# Problems at an arginine-centered site: a small binder against an AsnC-type domain

An arginine on a target helix is the most distinctive feature of this site. Two glutamates of the binder form salt bridges with it, and a serine adds a hydrogen bond. Around that charged spot the surface turns greasy, with methionine, phenylalanine and tyrosine side chains close by, and a target strand runs along the edge.

The target is an HTH asnC-type domain-containing protein from Bacteria; proteins of this family are known as transcription regulators. The binder is a 65-residue miniprotein. Everything here, structures and outcomes alike, is computed, and nothing has been measured.

Target sequence: MAPSKKPKVELDRFDLAILAILQKDNTTPQRQIGEAVNLSAPAVQRRIKRMEETGVIRANVALIDPVSVNQALTILVEVEVESEQIALLDAAKAAFTAAPEVQQCYYVTGDVDFMLVVIVPTMADYEAFTRRMFFGNANIKRFRTFVTMDPVKVGLSVPI

Starting binder sequence: MITIKRKIKKEELEEASSEFLKFFDKNNILNFSMTVDPKDKDKNSGSLEAEFGGIKVILSYKEVN

Co-folded model of the target and the binder:
Amino acid sequence: MAPSKKPKVELDRFDLAILAILQKDNTTPQRQIGEAVNLSAPAVQRRIKRMEETGVIRANVALIDPVSVNQALTILVEVEVESEQIALLDAAKAAFTAAPEVQQCYYVTGDVDFMLVVIVPTMADYEAFTRRMFFGNANIKRFRTFVTMDPVKVGLSVPI
Amino acid sequence: MITIKRKIKKEELEEASSEFLKFFDKNNILNFSMTVDPKDKDKNSGSLEAEFGGIKVILSYKEVN
Repeated sequence: MAPSKKPKVELDRFDLAILAILQKDNTTPQRQIGEAVNLSAPAVQRRIKRMEETGVIRANVALIDPVSVNQALTILVEVEVESEQIALLDAAKAAFTAAPEVQQCYYVTGDVDFMLVVIVPTMADYEAFTRRMFFGNANIKRFRTFVTMDPVKVGLSVPI
Repeated sequence: MITIKRKIKKEELEEASSEFLKFFDKNNILNFSMTVDPKDKDKNSGSLEAEFGGIKVILSYKEVN
């Protein structure tokens, strides 16, 4: 990885306090945030805008319950590739990124290459996914399937 | 743990994976894990290992020549 040409955005304790509030309820009015952190609403607005522009806040999206939209299965998949040649790894990353069933894909250290979180409506849909993504890809050496029985804690929150 | 090992044909591996998933679906079995090695080019072999209900099934093939 090439070194960064820009320093990272430095966050002060007000920025972190704002982020903690937004992460719990992104609809919190800026005036209410300001009262909680002792800043004016315009100051809160400027800090939020900056954090969005610099990528500290990556997105403003709704979190959806998968079962409520008939996505009944969350499946964890460990994937090992045959060749780690750069072009083949990039192709695998692109394929997993493009797959709508793949909620998360991590290129990891250790004995496997990728960890996937796959969300599908049924086991038949998972079967079709494995045929397309694993059996249809000669660079897949091994994949291992774990169906989640109980999503005990699911979220993307960051401890602040 | 009960372990069942069986040799299969190479062309049966993908269908074996599909049949296990259908079996788990039909019987509402979610507490399983399944590991598939479609092809090990160095050994000219492949395998499927499924674990559920205290049973481990290992299916494998080895190509001759």

The arginine is the target's Arg131. In the starting model, binder helix 1 reaches it through Glu14, Glu15 and Ser18, while Leu21 of the same helix rests on the target's Met123, Tyr126 and Glu127. A loop (Leu30 to Phe32) leads into binder strand 2, which pairs with the target strand around Phe143 and Thr145. Each step below applies its mutations to the running best, which is the starting design at first.

## Step 1: E14W

Q: Glu14 sits on binder helix 1, facing the target. Describe the predicted binding consequence of the E14W variant.

A: Decline. Glu14 pairs with the target's Arg131 and lies against Phe135. Trp14 turns instead to Met123, Tyr126 and Glu127, and the whole binder settles differently. Glu15 loses its salt bridge with Arg131, and Ser18 its hydrogen bond to Glu127. A likely reason is charge: tryptophan is large and aromatic but cannot pair with an arginine as glutamate does. The running best is unchanged.

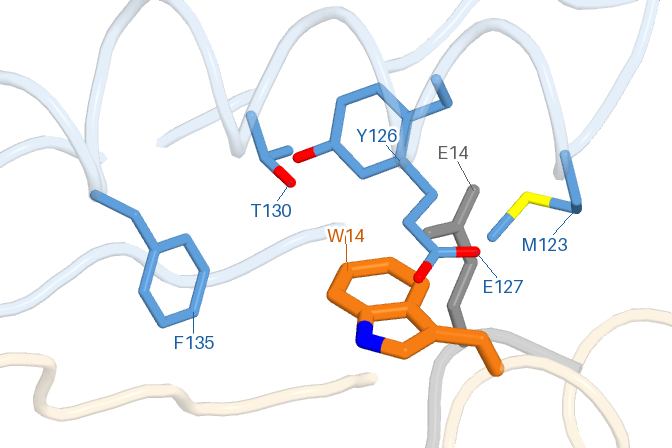
The E14W close-up shows the old side chain in gray, the new one in orange and the target's Met123, Tyr126, Glu127, Thr130 and Phe135 in blue, with the old binder laid onto the new pose. Only one of the repeated predictions is pictured each time, with dashes for its possible hydrogen bonds; some don't hold up in repeat predictions, and the text doesn't count them.

## Step 2: E14A and L21F

Q: Two helix 1 positions change together. Is the E14A, L21F variant predicted to be the better binder here?

A: No, it is predicted to be worse. Ala14 still touches the target's Phe135 but has no salt bridge with Arg131. Phe21 keeps the neighbors Leu21 had: Met123, Tyr126 and Glu127. The missing charge at position 14 may well contribute, but the two mutations came together, so neither can be singled out. The running best stays as it was.

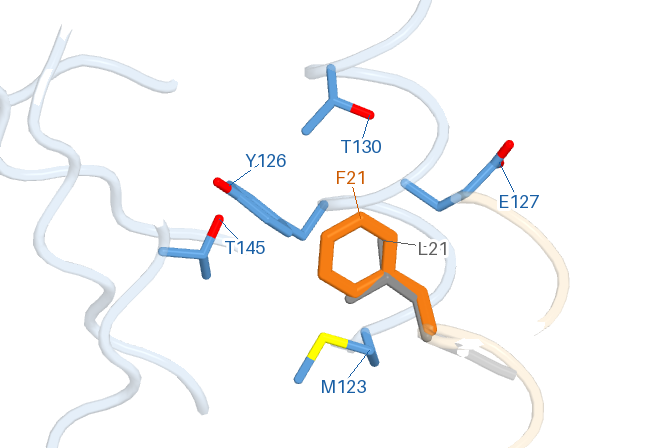
Close-up of L21F, with the target's Met123, Tyr126, Glu127, Thr130 and Thr145.

## Step 3: D25N

Q: Asp25 lies farther along helix 1, near the target's Met123. What is the expected binding outcome of D25N?

A: Probably diminished binding. Asparagine is almost the same size as aspartate, and it touches Met123 just as Asp25 does. What disappears is the negative charge, which makes charge the likeliest reason for the predicted loss, though the contacts alone do not show how it acts. Asp25 remains in the running best.

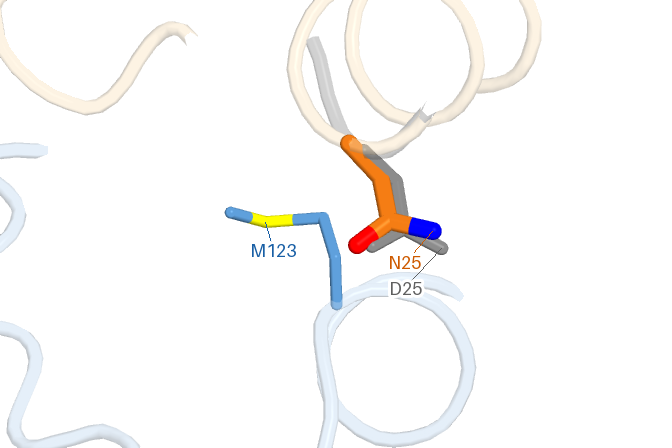
Close-up of D25N, with the target's Met123.

## Step 4: N31P

Q: Asn31 is in the loop between helix 1 and strand 2. I'm tempted to drop N31P from the panel. Would that mean missing a better binder?

A: No, drop it; binding is predicted to decline. Pro31 still rests on the target's Met149, as Asn31 does, so the contact itself does not account for the result. Proline is rigid and lacks the polar side chain of asparagine, and either difference could matter in a loop. The running best keeps Asn31.

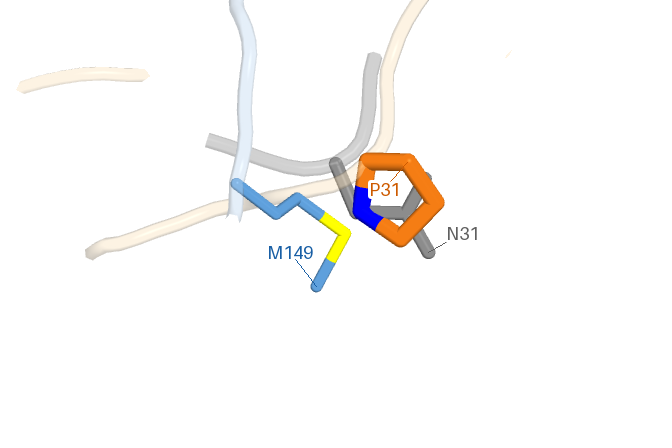
Close-up of N31P, with the target's Met149.

## Step 5: N31I

Q: The same loop position now receives a greasy, branched side chain. Describe the predicted binding consequence of the N31I variant.

A: Decline, and a large one. Asn31 sits against the target's Met149, but with Ile31 the model finds no placement of the binder that can be trusted, so there are no new contacts to compare. One might expect isoleucine to suit a methionine neighbor. The prediction says otherwise, perhaps because this loop position favors a polar residue. Asn31 stays.

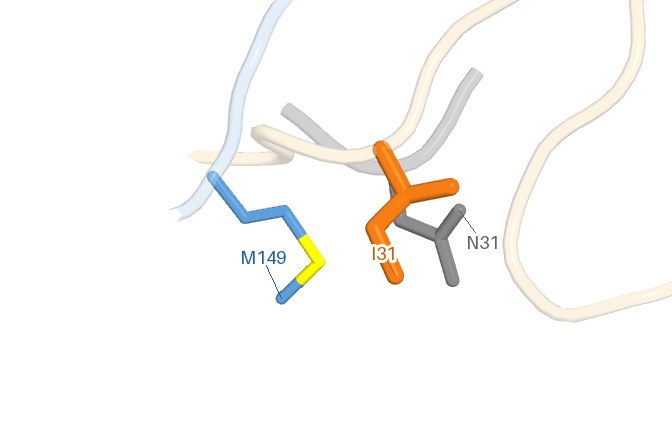
Close-up of N31I, with the target's Met149.

## Step 6: S18A and L21V

Q: Two neighbors on the target-facing side of helix 1 both become smaller. Is the S18A, L21V variant predicted to be the better binder here?

A: No, it is predicted to be far worse. Ser18 hydrogen-bonds to the target's Glu127 and Arg131, and Leu21 covers Met123, Tyr126 and Glu127. With both changed, the model no longer gives a dependable pose. Alanine cannot make the serine's side-chain hydrogen bonds, and valine is shorter than leucine, so both could contribute; the pair does not say which matters more. Neither is carried forward.

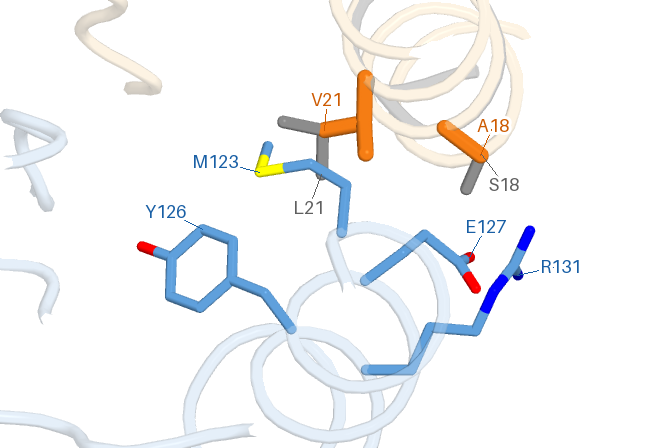
Close-up of L21V and S18A, with the target's Met123, Tyr126, Glu127 and Arg131.

## Step 7: D25V and F32W

Q: One mutation is on helix 1, the other in the loop before strand 2. What is the expected binding outcome of D25V with F32W?

A: Probably diminished binding. Val25 still meets the target's Met123, and Trp32 still covers Met123, Thr145 and Val147, as Phe32 does. The losses lie elsewhere: Ser18 no longer hydrogen-bonds to Arg131, and Asn31 leaves Met149. Val25 lacks the aspartate's charge, as Asn25 did in step 3, so that may be part of the cause, but the effect of F32W cannot be separated from it. The running best is unchanged.

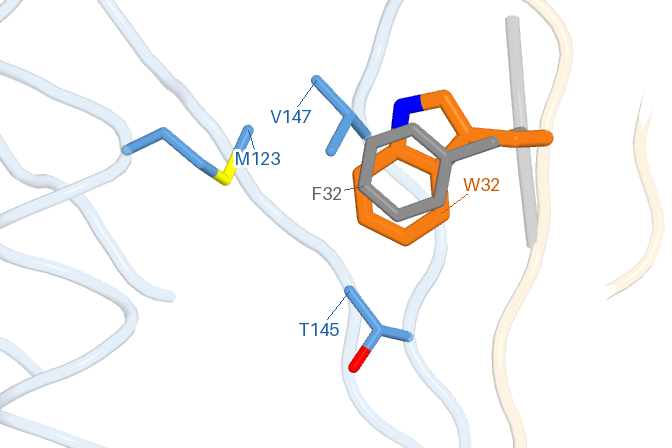
Close-up of F32W, with the target's Met123, Thr145 and Val147.

## Step 8: P38I

Q: Pro38 is in the loop just after strand 2. I'm tempted to drop P38I from the panel. Would that mean missing a better binder?

A: Yes, keep it; it is predicted to bind better. Pro38 only grazes the target. Ile38 settles against Phe134, Phe135, Ile140 and Phe143, and its backbone hydrogen-bonds with the backbone of Lys141. Isoleucine offers a greasy side chain to a greasy patch, and unlike proline it has a backbone NH, so both features plausibly help. This is a single mutation, so the predicted gain belongs to it. Ile38 joins the running best.

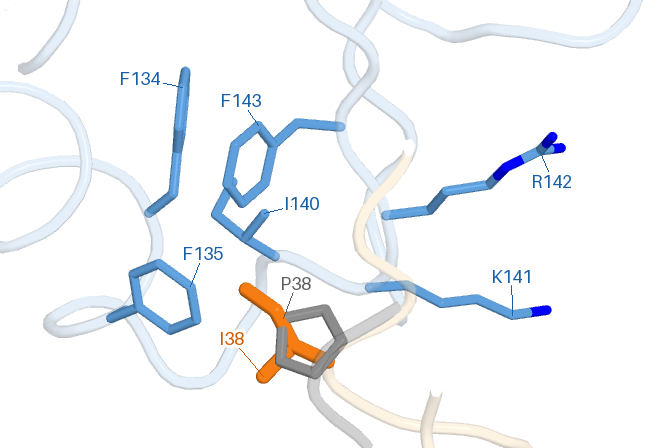
Close-up of P38I, with the target's Phe134, Phe135, Ile140, Lys141, Arg142 and Phe143.

## Step 9: L13A and E15D

Q: Both mutations shorten side chains on helix 1. Describe the predicted binding consequence of the L13A, E15D variant.

A: Decline. Asp15 keeps the salt bridge with the target's Arg131, and position 13 has only a glancing touch on Phe135 before and after. Nearby, Ser18 loses its hydrogen bond to Arg131 and Leu30 leaves Val147. The shorter acid may hold the arginine less well, but the pair does not isolate that. Leu13 and Glu15 stay in the running best.

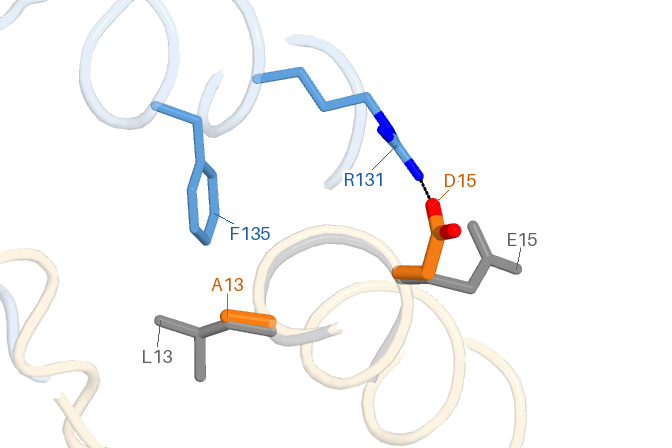
Close-up of E15D and L13A, with the target's Arg131 and Phe135.

## Step 10: M34V

Q: Met34 is on binder strand 2, alongside the target strand. Is the M34V variant predicted to be the better binder here?

A: No, it is predicted to be worse. The backbone hydrogen bond between position 34 and the target's Thr145 survives, and neither side chain has a notable contact of its own. Three other contacts do go: Leu30 with Val147, Phe32 with Thr145, and Ile38 with Phe135. Perhaps the smaller valine changes how the binder supports these neighbors, but the contacts do not settle it. Met34 stays.

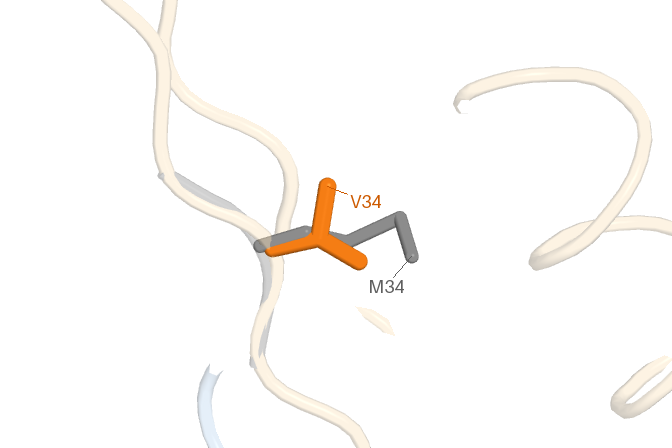
Close-up of M34V, in which no target residue is close enough to be drawn.

## Step 11: K39G

Q: Lys39 follows Ile38 in the loop. What is the expected binding outcome of K39G?

A: Probably unchanged binding. Lys39 has a backbone hydrogen bond with the target's Lys141, and Gly39 has no lasting contact. Asp37 also leaves Arg142. That these losses cost so little in the prediction suggests that the lysine side chain is not important here. The running best keeps Lys39.

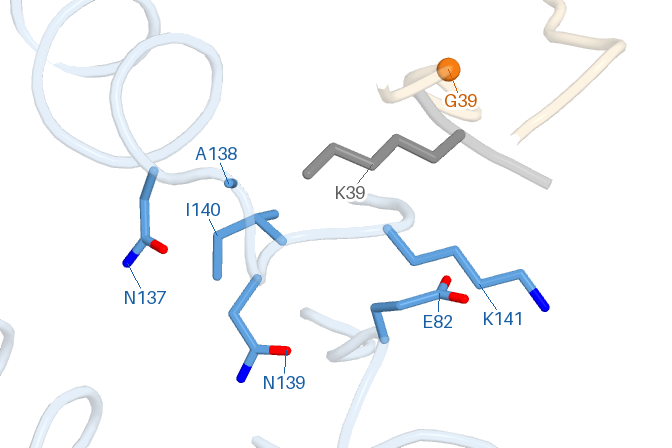
Close-up of K39G, with the target's Glu82, Asn137, Ala138, Asn139, Ile140 and Lys141.

## Step 12: L21Q

Q: Leu21 returns, this time changed alone. I'm tempted to drop L21Q from the panel. Would that mean missing a better binder?

A: No, drop it; binding is predicted to fall sharply. Gln21 still touches the target's Met123, Tyr126 and Glu127, and its side chain even gains a hydrogen bond to the backbone of Glu127. The likely reason is polarity: glutamine puts an amide where leucine offers a purely greasy surface, and one added hydrogen bond does not make up for it. Leu21 stays.

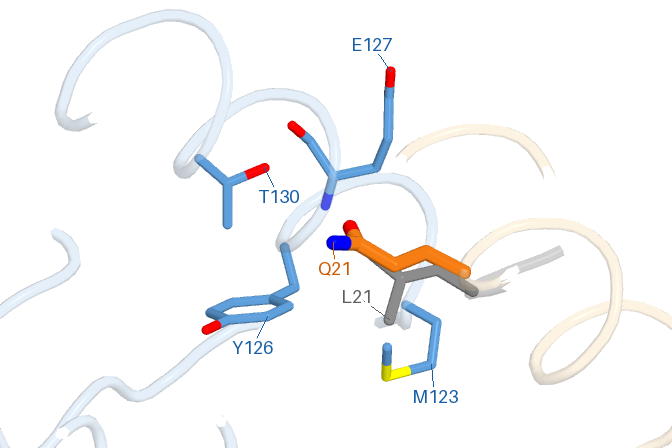
Close-up of L21Q, with the target's Met123, Tyr126, Glu127 and Thr130.

## Step 13: F32A and S33A

Q: Two adjacent residues, at the end of the loop and the start of strand 2, become alanine. Describe the predicted binding consequence of the F32A, S33A variant.

A: Decline. Phe32 covers the target's Met123, Thr145 and Val147; Ala32 makes only faint contact with the strand and none with Met123. Ala33 gains a contact with Phe146, while Leu30 trades Val147 for Met149. Losing the large aromatic ring is the likeliest cause, though the mutations were made together. Phe32 and Ser33 remain.

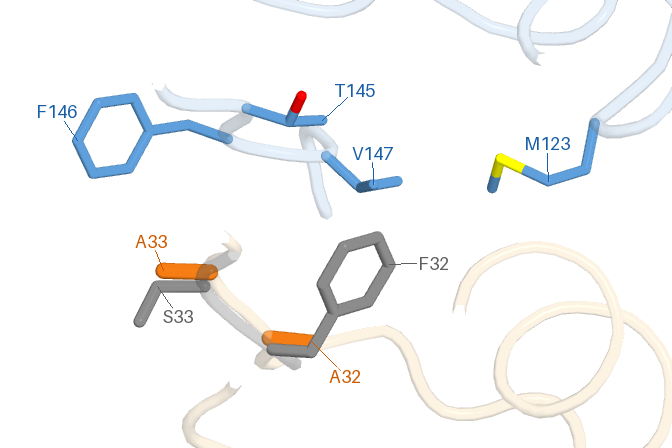
Close-up of F32A and S33A, with the target's Met123, Thr145, Phe146 and Val147.

## Step 14: K22V

Q: Lys22 is beside Leu21 on helix 1. Is the K22V variant predicted to be the better binder here?

A: No, it is predicted to be comparable. Lys22 has only a slight touch on the target's Glu127, and Val22 has no steady contact at all. With so little at stake before the change, a small effect is unsurprising, even though the lysine's charge is opposite to the glutamate's. The running best keeps Lys22.

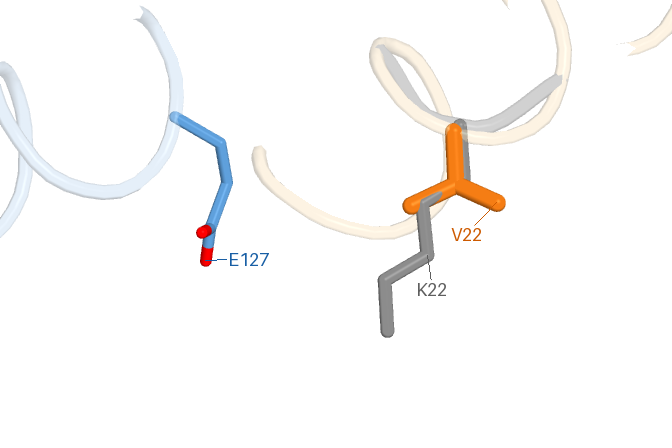
Close-up of K22V, with the target's Glu127.

## Step 15: D40K and K41M

Q: Two loop residues beyond Ile38 change together. What is the expected binding outcome of D40K with K41M?

A: Probably unchanged binding. Position 40 has no steady target contact before or after. Lys41 brushes the target's Glu82, whereas Met41 brushes Lys141. The binder's Lys43 picks up a salt bridge with Glu82, which may offset the lost lysine at 41. Neither mutation is carried forward.

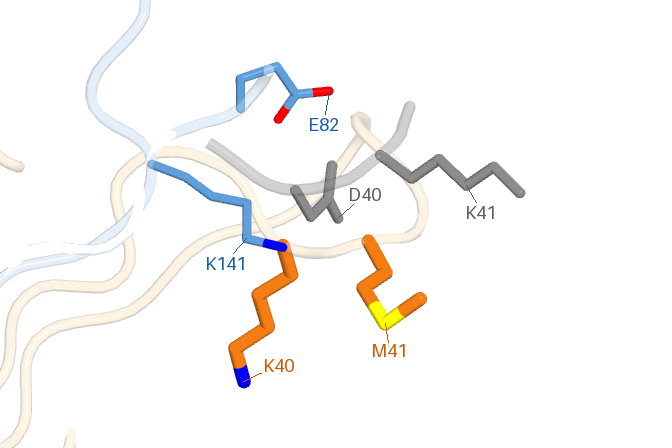
Close-up of K41M and D40K, with the target's Glu82 and Lys141.

## Step 16: F32Y and K41N

Q: The loop aromatic gains a hydroxyl, and Lys41 becomes asparagine. I'm tempted to drop F32Y with K41N from the panel. Would that mean missing a better binder?

A: No, drop it; binding is predicted to decline. Tyr32 keeps Phe32's contacts with the target's Met123, Thr145 and Val147, and Asn41 gains a hydrogen bond to Lys141. Leu30, however, leaves Val147. The added hydroxyl may be unwelcome in a greasy spot, but the pair leaves that open. Phe32 and Lys41 stay.

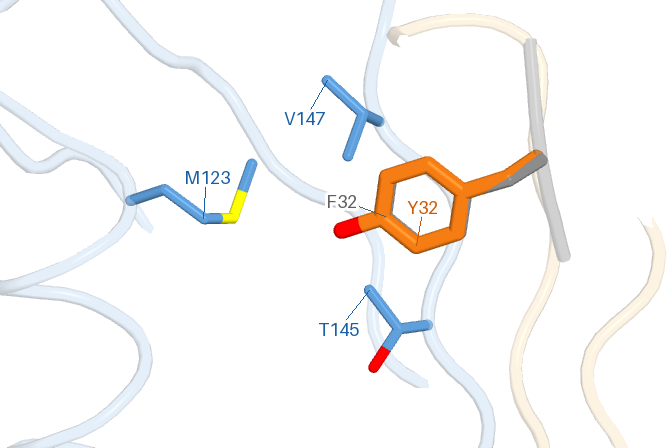
Close-up of F32Y, with the target's Met123, Thr145 and Val147.

## Step 17: N31D and D37S

Q: One mutation adds a negative charge in the loop; the other removes one from strand 2. Describe the predicted binding consequence of the N31D, D37S variant.

A: Improvement. Asp31 rests on the target's Met149 as Asn31 did. Asp37 had a salt bridge with Arg142, and Ser37 merely skims Lys141 and Arg142. On contacts alone this looks like a loss, so they do not explain the predicted gain, and the credit cannot be divided between the two. Asp31 and Ser37 join Ile38 in the running best.

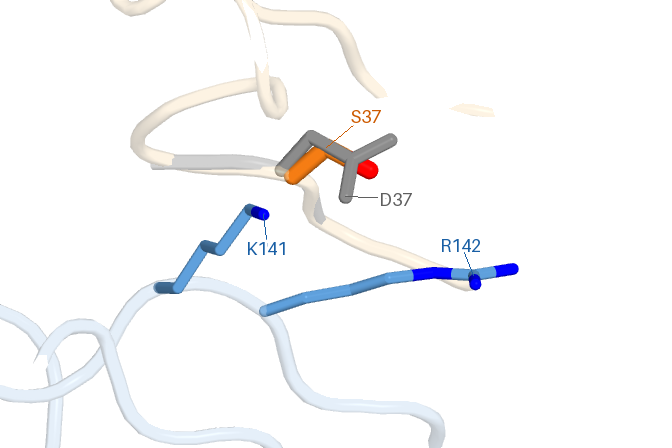
Close-up of D37S, with the target's Lys141 and Arg142.

## Step 18: D31E and A50L

Q: The loop acid grows longer, and Ala50, on binder strand 3 away from the target, becomes leucine. Is the D31E, A50L variant predicted to be the better binder here?

A: Yes, it is predicted to be better. Glu31 keeps the contact with the target's Met149, and position 50 touches nothing on the target before or after. The new contacts are on helix 1: Lys22 now lies against Glu127, and the Asp25 side chain hydrogen-bonds to the backbone of Met123 and Ala124. Leu50 might act indirectly, through the binder's own packing, but neither mutation can be credited alone. Glu31 and Leu50 are carried forward.

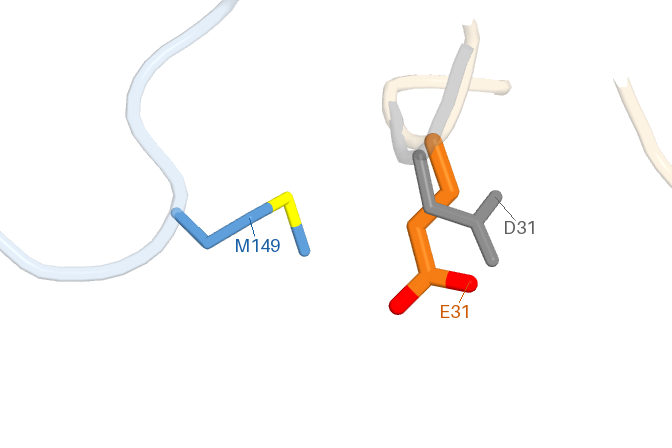
Close-up of D31E, with the target's Met149.

## The overall best

The design from step 18 is the overall best, predicted to bind far better than the starting one. It differs by N31E, D37S, P38I and A50L.

Final binder sequence: MITIKRKIKKEELEEASSEFLKFFDKNNILEFSMTVSIKDKDKNSGSLELEFGGIKVILSYKEVN

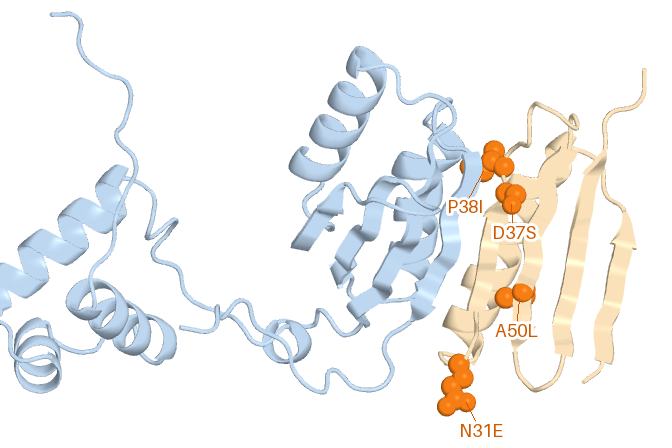
The whole final complex, with the target in pale blue, the binder in pale orange and the side chains that differ from the start as orange spheres.

## What this target wants from a binder

The predictions favor acids facing Arg131. Glu14 and Glu15 both pair with it in the final model, and replacing Glu14 with tryptophan alone is predicted to hurt. Ser18 adds hydrogen bonds to Arg131 and Glu127, though its own worth was never isolated.

Next to that charge, position 21 favors leucine. Glutamine alone is predicted to be much worse, despite an extra hydrogen bond; phenylalanine and valine also did poorly, but each came with a second mutation. Position 25 favors aspartate, since even the near-identical asparagine is predicted to lose.

Along the target strand, the predictions favor phenylalanine at 32, with the caution that tryptophan, alanine and tyrosine were all tried in pairs. Methionine is preferred to valine at 34. Position 38 favors a greasy isoleucine against Phe134, Phe135, Ile140 and Phe143, the clearest single gain.

At position 31, proline and especially isoleucine are best avoided. Aspartate and then glutamate appear in improved designs, but always with a partner mutation. The salt bridge from Asp37 to Arg142 seems dispensable, at least alongside N31D. Positions 22 and 39 tolerate change, and so do 40 and 41 when changed together to lysine and methionine.

The broader lesson is that counting contacts is not enough: several variants kept theirs and were still predicted to be worse. The predictions favor matching charge to Arg131 and greasy side chains to the greasy patches.